The target is a Hemophilus-specific protein from Pasteurellaceae.

Target sequence: MSNYVKTELSEQFRIVAVEFDLEDNRIFELGERINAEYEVAYMNGYNWAAFLRAYLSIYRPSLLELLEEDPEAECYYVTYPLSEKSKEKARELKNIIVYLVENEDEILNFIGEHIDNIEWD

Starting minibinder: SIPREIFEAGERMVRELIDELEGMSFEERYEVLVARLEKEFGAESPEMLALVEKEAMRVALRMKRELGRRRKAAGLNQ

Modelled complex:
Amino acid sequence: MSNYVKTELSEQFRIVAVEFDLEDNRIFELGERINAEYEVAYMNGYNWAAFLRAYLSIYRPSLLELLEEDPEAECYYVTYPLSEKSKEKARELKNIIVYLVENEDEILNFIGEHIDNIEWD
Amino acid sequence: SIPREIFEAGERMVRELIDELEGMSFEERYEVLVARLEKEFGAESPEMLALVEKEAMRVALRMKRELGRRRKAAGLNQ
């Protein structure tokens, strides 16, 4: 069940958000496996933001347009201004996160190939 | 983008106010945060008011996430 990531809409603030819960045991354990391979990758929300920014810049750069990040140690949290297009972007970003969590080797290979270009801090 | 001074004030407000504001509704917390940022930075221009409101939104949402985590942890132990 991929309930560790969700989209949320706020009509009041005119935003759509993606929230990725890093306290989920599956995600925490994934982060530990990544960190075992790459010492710099603690995989808190700041590291996930750095990784995803690099990943998206190569594979889905349109998802970075108007994206605002507000990560925490416990959470990767991002928003877009609300529109029909941004609802689609948020769903796509959520689906990409699910794909990466379910395809750990792609994460490890990307980090290995791009380690000097990821702004980990 | 949010000026560094306003962002830093928002970070301070999370640390200093979250316990005090916990009993309020989300909307009440947002209004308190707008008022505090307006007092600190002024909001006489439309541009500054927009920045204050945007940062208050960011902080209110961050508090909501943190308070949600606290409730989940407390419920799991009860």

Every structure here, and every gain, loss or tie in binding, is computed rather than measured.

The first mutant changes F to A at position 26 and R to E at position 58. The binder's F26 rests against target F13, and its R58 forms a salt bridge with target D70. The pair is predicted to destabilize the complex severely, so the starting design remains the baseline. No reliable pose emerges, but alanine plausibly loses hydrophobic contact while glutamate sets one acid against another.

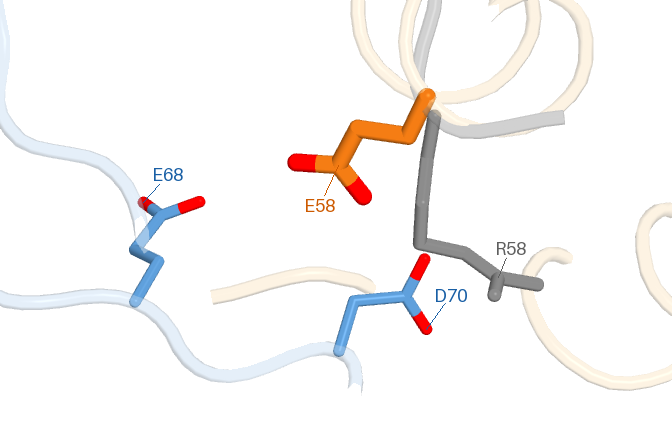
R to E at position 58 on the baseline pose, with the old side chain gray, the new one orange and target E68 and D70 blue. In every panel, a dashed line is a polar contact in that particular model; some don't hold up in repeat predictions, and the text doesn't count them.

Next come R to V at position 65 and R to N at position 69, both on helix 3. R65 pairs with target D70 and E72, hydrogen-bonds to D70's backbone and leans on target Y77. R69 pairs with target E72 and E74. Against the baseline, this mutant likely loses badly on binding. Its placement is uncertain, but removing two positive charges probably suits this acidic patch poorly.

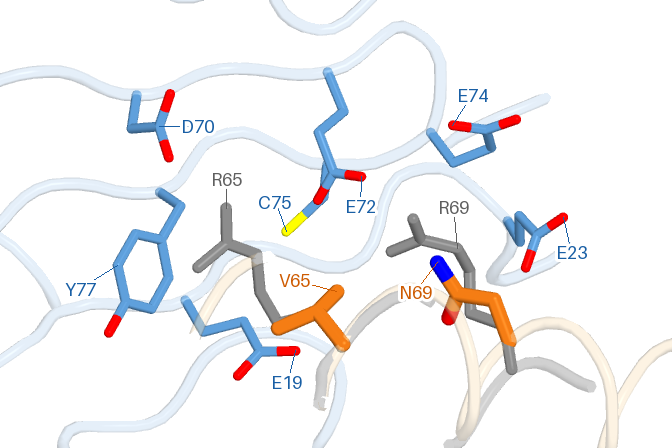
R to V at position 65 and R to N at position 69, overlaid near target D70, E72 and E74.

R to V at position 65 returns with E to H at position 27, a helix 2 residue that grazes target Q12. For predicted binding, the combination is very harmful. No dependable pose appears, and keeping the binder's R69 seems insufficient.

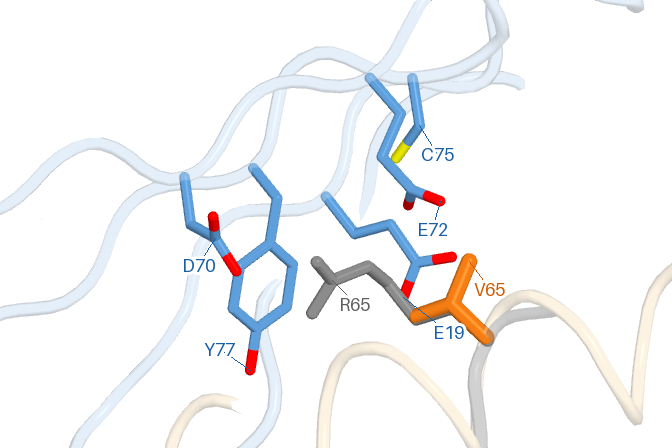
R to V at position 65, overlaid near target D70, E72 and Y77.

The same sites now take E to V at position 27 and R to W at position 65. This greatly weakens modelled binding and leaves the contacts uncertain. Tryptophan offers bulk, but presumably cannot replace arginine's salt bridges.

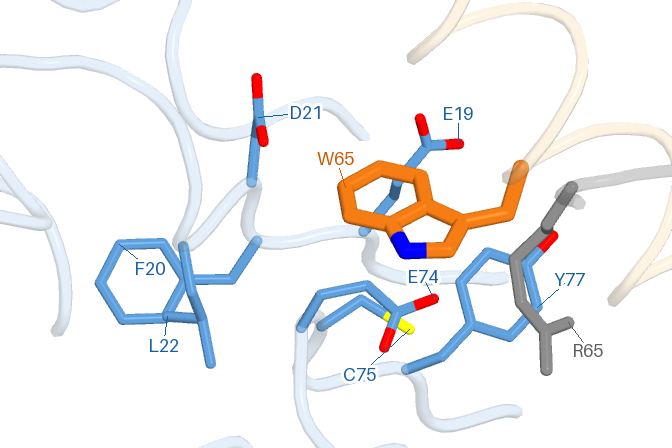
R to W at position 65, with target E19, D21, E74 and Y77.

Let's talk about R to K at position 65 with R to Y at position 69, replacing two partners of target E72. The pair is expected to hurt binding badly, and no clear pose forms. Lysine keeps one charge while tyrosine removes the other, and either mutation could be responsible.

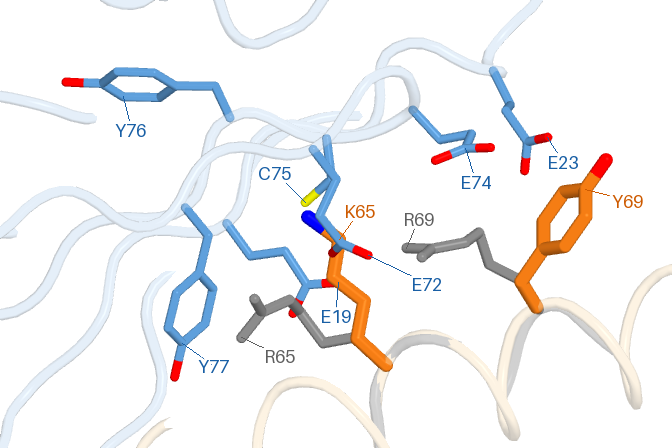
R to K at position 65 and R to Y at position 69, overlaid near target E72, E74 and Y77.

Another mutant combines R to K at position 65 with K to H at position 72, where the binder only brushes target D21. When both are applied, predicted contact with the target weakens sharply, with no trustworthy pose. Charge alone may be insufficient at 65, since lysine lacks arginine's fan of hydrogen-bond donors, though the histidine could also matter.

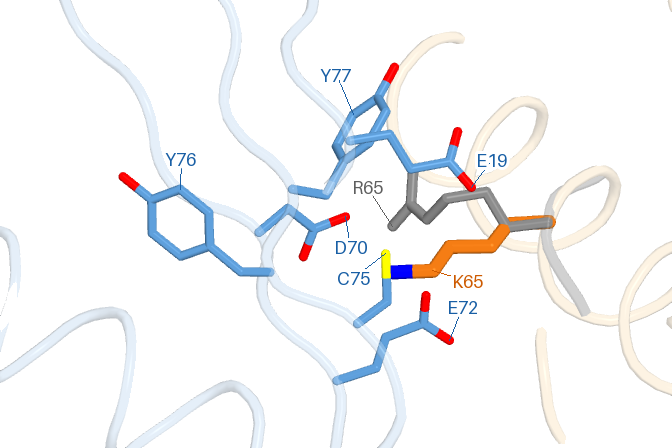
R to K at position 65, overlaid near target D70, E72 and Y77.

Now take R to F at position 65 and R to K at position 69, again facing the target's acidic loop. These are predicted to destabilize the complex greatly. The new contacts are unresolved, but phenylalanine supplies neither charge nor side-chain hydrogen bonds, a likely handicap here.

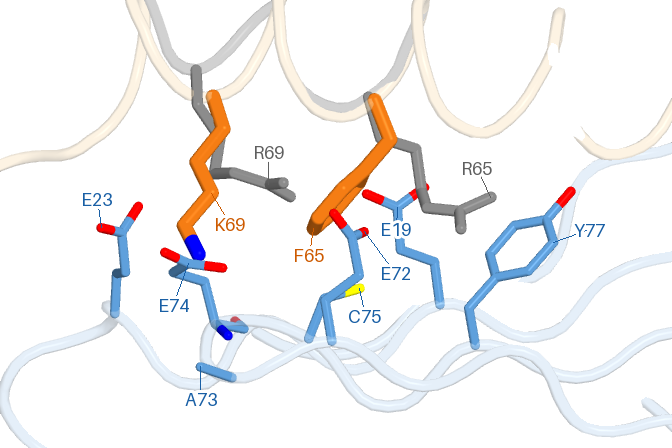
R to F at position 65 and R to K at position 69, overlaid near target E72, E74 and Y77.

L to W at position 61 enlarges a residue lying against target F13, and comes with R to Y at position 65. The mutant likely loses to the baseline by a wide margin. Without a settled pose, crowding at 61 and lost salt bridges at 65 are only possible explanations.

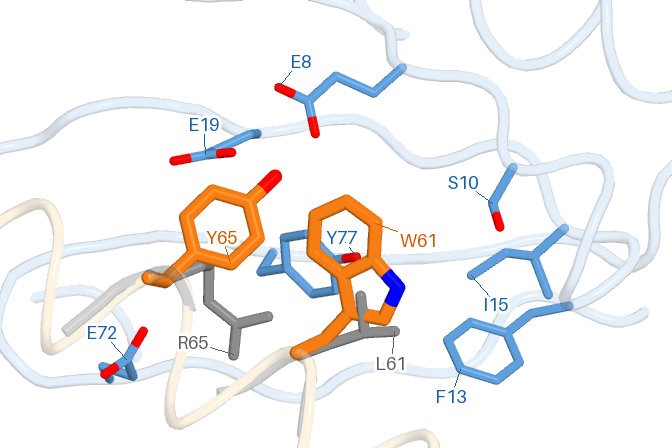
L to W at position 61 and R to Y at position 65, overlaid near target F13, I15 and Y77.

Y to M at position 30 alters another neighbor of target F13, alongside R to N at position 65. For computed binding, this is very harmful. The binder adopts a different pose: M30 still touches target F13, but N65 meets target K6 and hydrogen-bonds to target E19. Short, neutral asparagine apparently cannot maintain the original hold on the acidic loop.

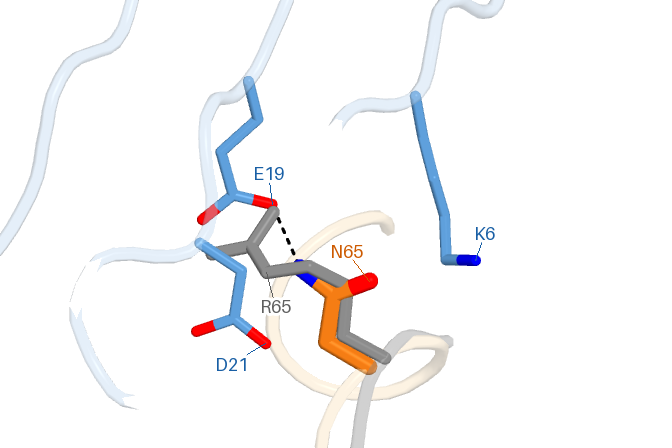
R to N at position 65, with the old binder laid onto the new pose near target K6, E19 and D21.

The next pair is R to Y at position 62 and R to W at position 65. R62 forms a salt bridge with target D70, hydrogen-bonds to the backbone of target P71 and touches target E72. Predicted binding weakens drastically, with no convincing pose. Target D70 loses two positive partners, which may explain it.

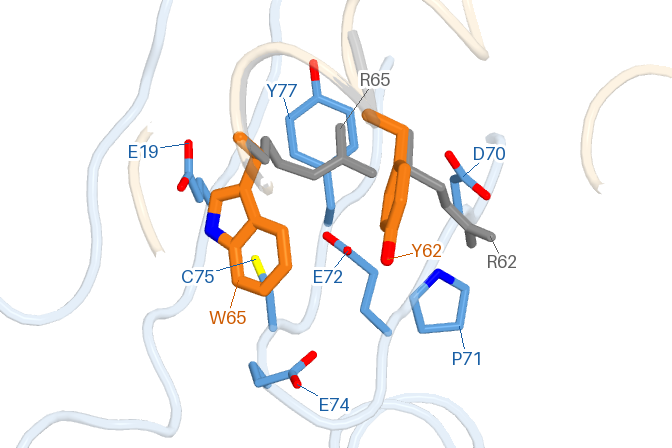
R to Y at position 62 and R to W at position 65, overlaid near target D70, P71 and E72.

Consider R to Y at position 58 with R to W at position 65, where both arginines pair with target D70. This hurts modelled binding severely. The arrangement is uncertain, but neutral rings again look like poor substitutes beside an acid.

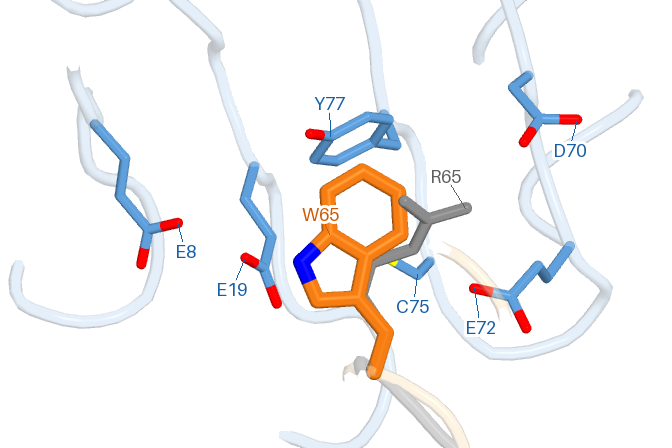
R to W at position 65, overlaid near target D70, E72 and Y77.

E to Y at position 27, beside target Q12, accompanies R to I at position 65. With these applied, contact with the target is expected to weaken greatly, and no firm pose results. Every replacement of R65 has fared poorly, which implicates that arginine even though it was never changed alone.

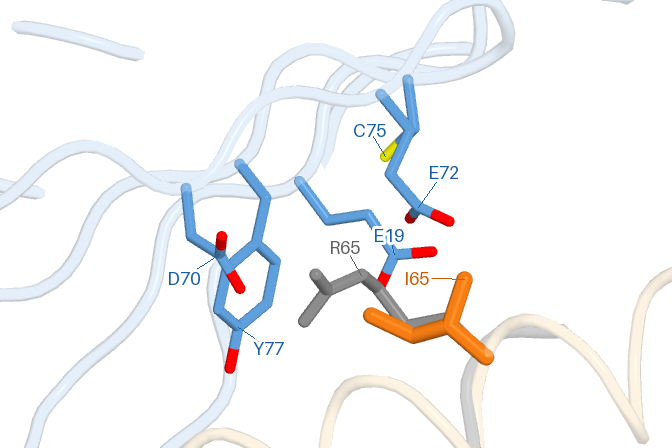
R to I at position 65, overlaid near target D70, E72 and Y77.

M to I at position 57 changes a residue nestled against target F13 and I15, while R to A at position 62 removes a partner of target D70. The predicted complex is strongly destabilized and its geometry unclear. Branched isoleucine may fit less well than flexible methionine, and alanine gives up a salt bridge.

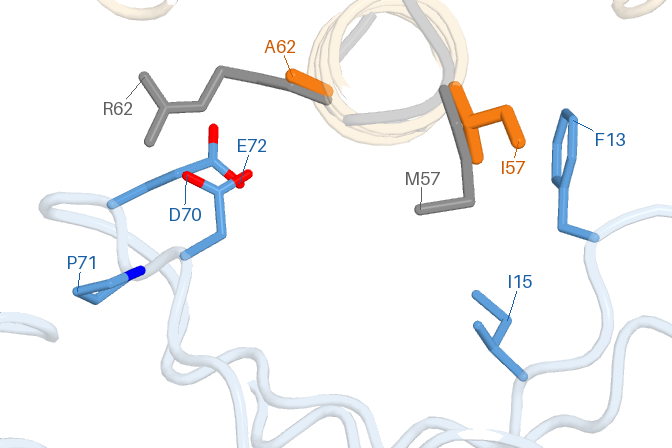
M to I at position 57 and R to A at position 62, overlaid near target F13, I15 and D70.

Still on the starting design, R to K at position 62 and R to Y at position 69 alter contacts with target D70, E72 and E74. Against the baseline, the pair likely loses heavily. No reliable pose explains why, though the charge lost at 69 is a reasonable suspect.

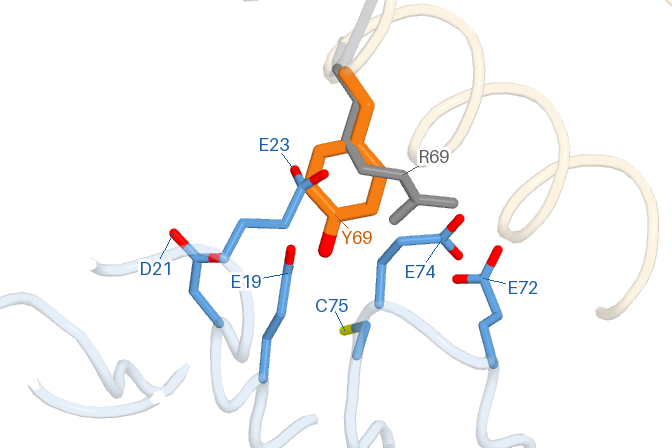
R to Y at position 69, overlaid near target E23, E72 and E74.

Next are R to P at position 4 and E to Q at position 66. R4, in helix 1, has no steady target contact, while E66 sits close to target E72 and E74. For predicted binding, the pair is beneficial, and it becomes the baseline. P4 makes no steady contact either, but Q66 hydrogen-bonds to target E72. Trading repulsion for a hydrogen bond is a plausible reason, although proline's contribution cannot be separated.

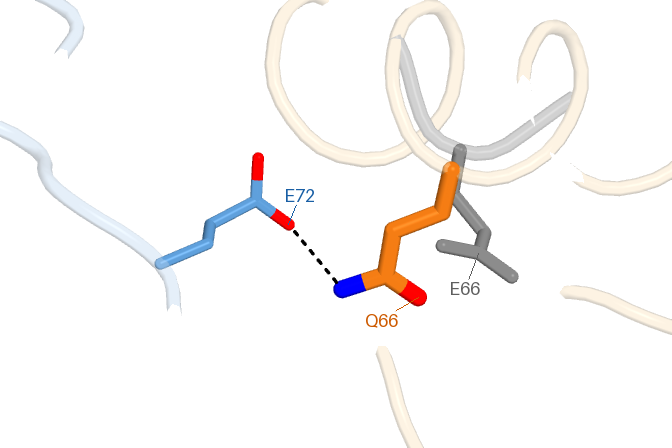
E to Q at position 66, with target E72.

On this baseline, M to E at position 57 and L to A at position 61 change two residues that press against target F13. Computed binding weakens, and neither is kept. E57 still touches target F13 but loses target I15, and A61 only skims target Y77. The hydrophobic patch is probably less well covered.

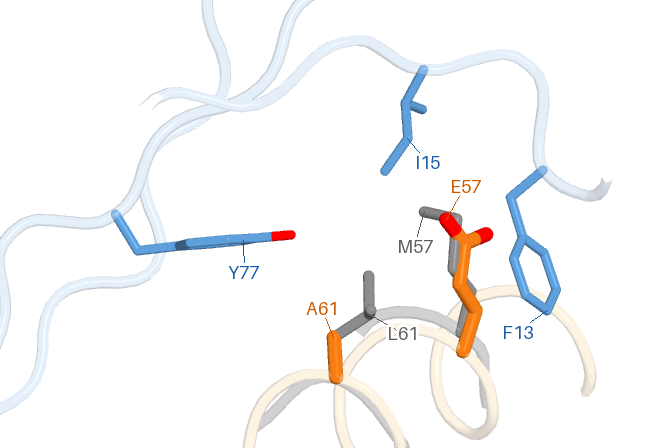
M to E at position 57 and L to A at position 61, with target F13, I15 and Y77.

Let's turn to M to F at position 57 and R to K at position 58, which face the target's hydrophobic patch and D70, respectively. They are predicted to hurt binding greatly, so the baseline stands. No dependable pose shows whether the rigid ring or the shorter lysine is responsible.

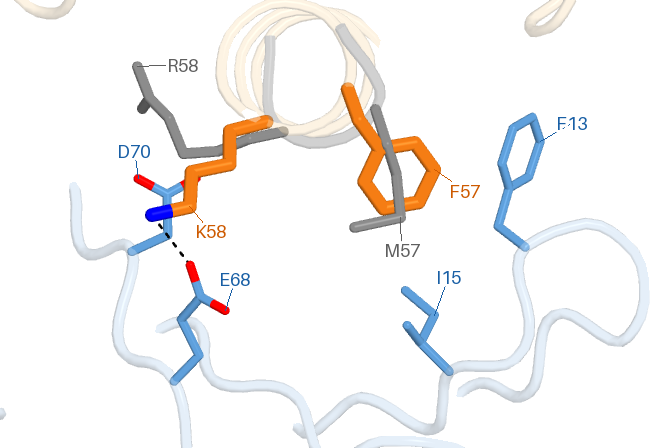
M to F at position 57 and R to K at position 58, with target F13, I15, E68 and D70.

F to Q at position 26 replaces a ring touching target F13, and R to K at position 62 shortens a side chain reaching target D70, P71 and E72. When both are applied, contact with the target is predicted to strengthen, and both are kept. Q26 still touches target F13, while K62 retains the D70 salt bridge and E72 contact but loses the backbone hydrogen bond. Elsewhere, binder A60 now meets target F13, and binder L61 takes over target I15 from binder M57. This repacking may help, but neither mutation can claim the credit alone.

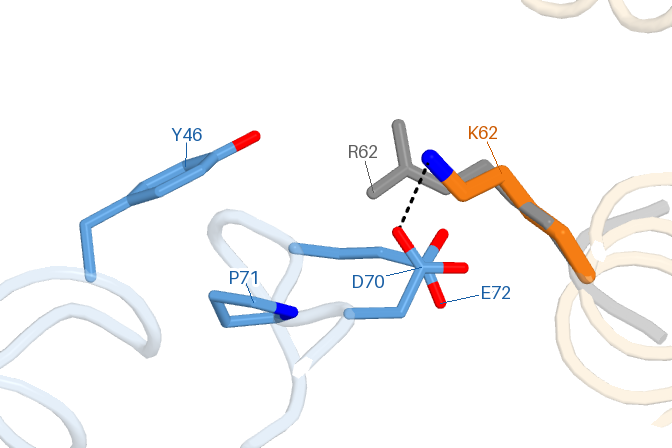
R to K at position 62, with target Y46, D70, P71 and E72.

That mutant is the best overall, with far better predicted binding than the start and a confidently modelled interface. It carries R to P at position 4, F to Q at position 26, R to K at position 62 and E to Q at position 66.

Final sequence: SIPPEIFEAGERMVRELIDELEGMSQEERYEVLVARLEKEFGAESPEMLALVEKEAMRVALKMKRQLGRRRKAAGLNQ

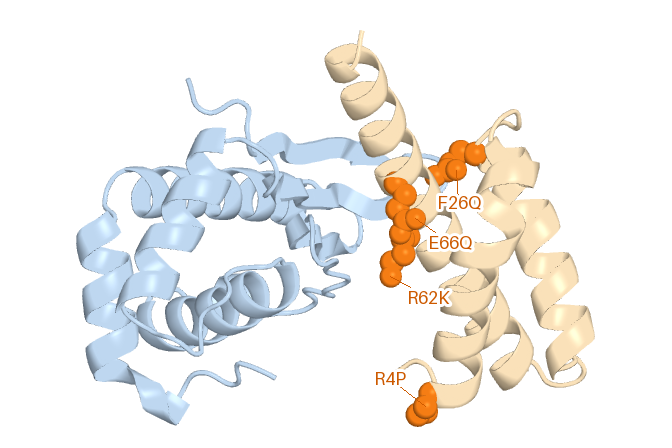
The final complex, with the target pale blue, the binder pale orange and side chains that differ from the start as orange spheres.

The predictions favor a binder that presents positive charge to the target's acidic loop, from E68 to E74. Binder K54, R58, K62, R65 and R69 supply it, with the strongest case for arginine at 65. Position 62 can accommodate lysine, and the best design has a neutral hydrogen-bonding side chain at 66.

They also favor covering target F13 and I15 with binder Y30, M57, A60 and L61, while position 26 can make its contact with glutamine. Because the mutations came in pairs, individual blame is uncertain, but the predictions argue against replacing R65, removing positive charge at 58, 62 or 69, placing acids opposite the acidic loop, and swapping the medium-sized hydrophobic residues at 57 and 61 for charged, tiny or bulky ones.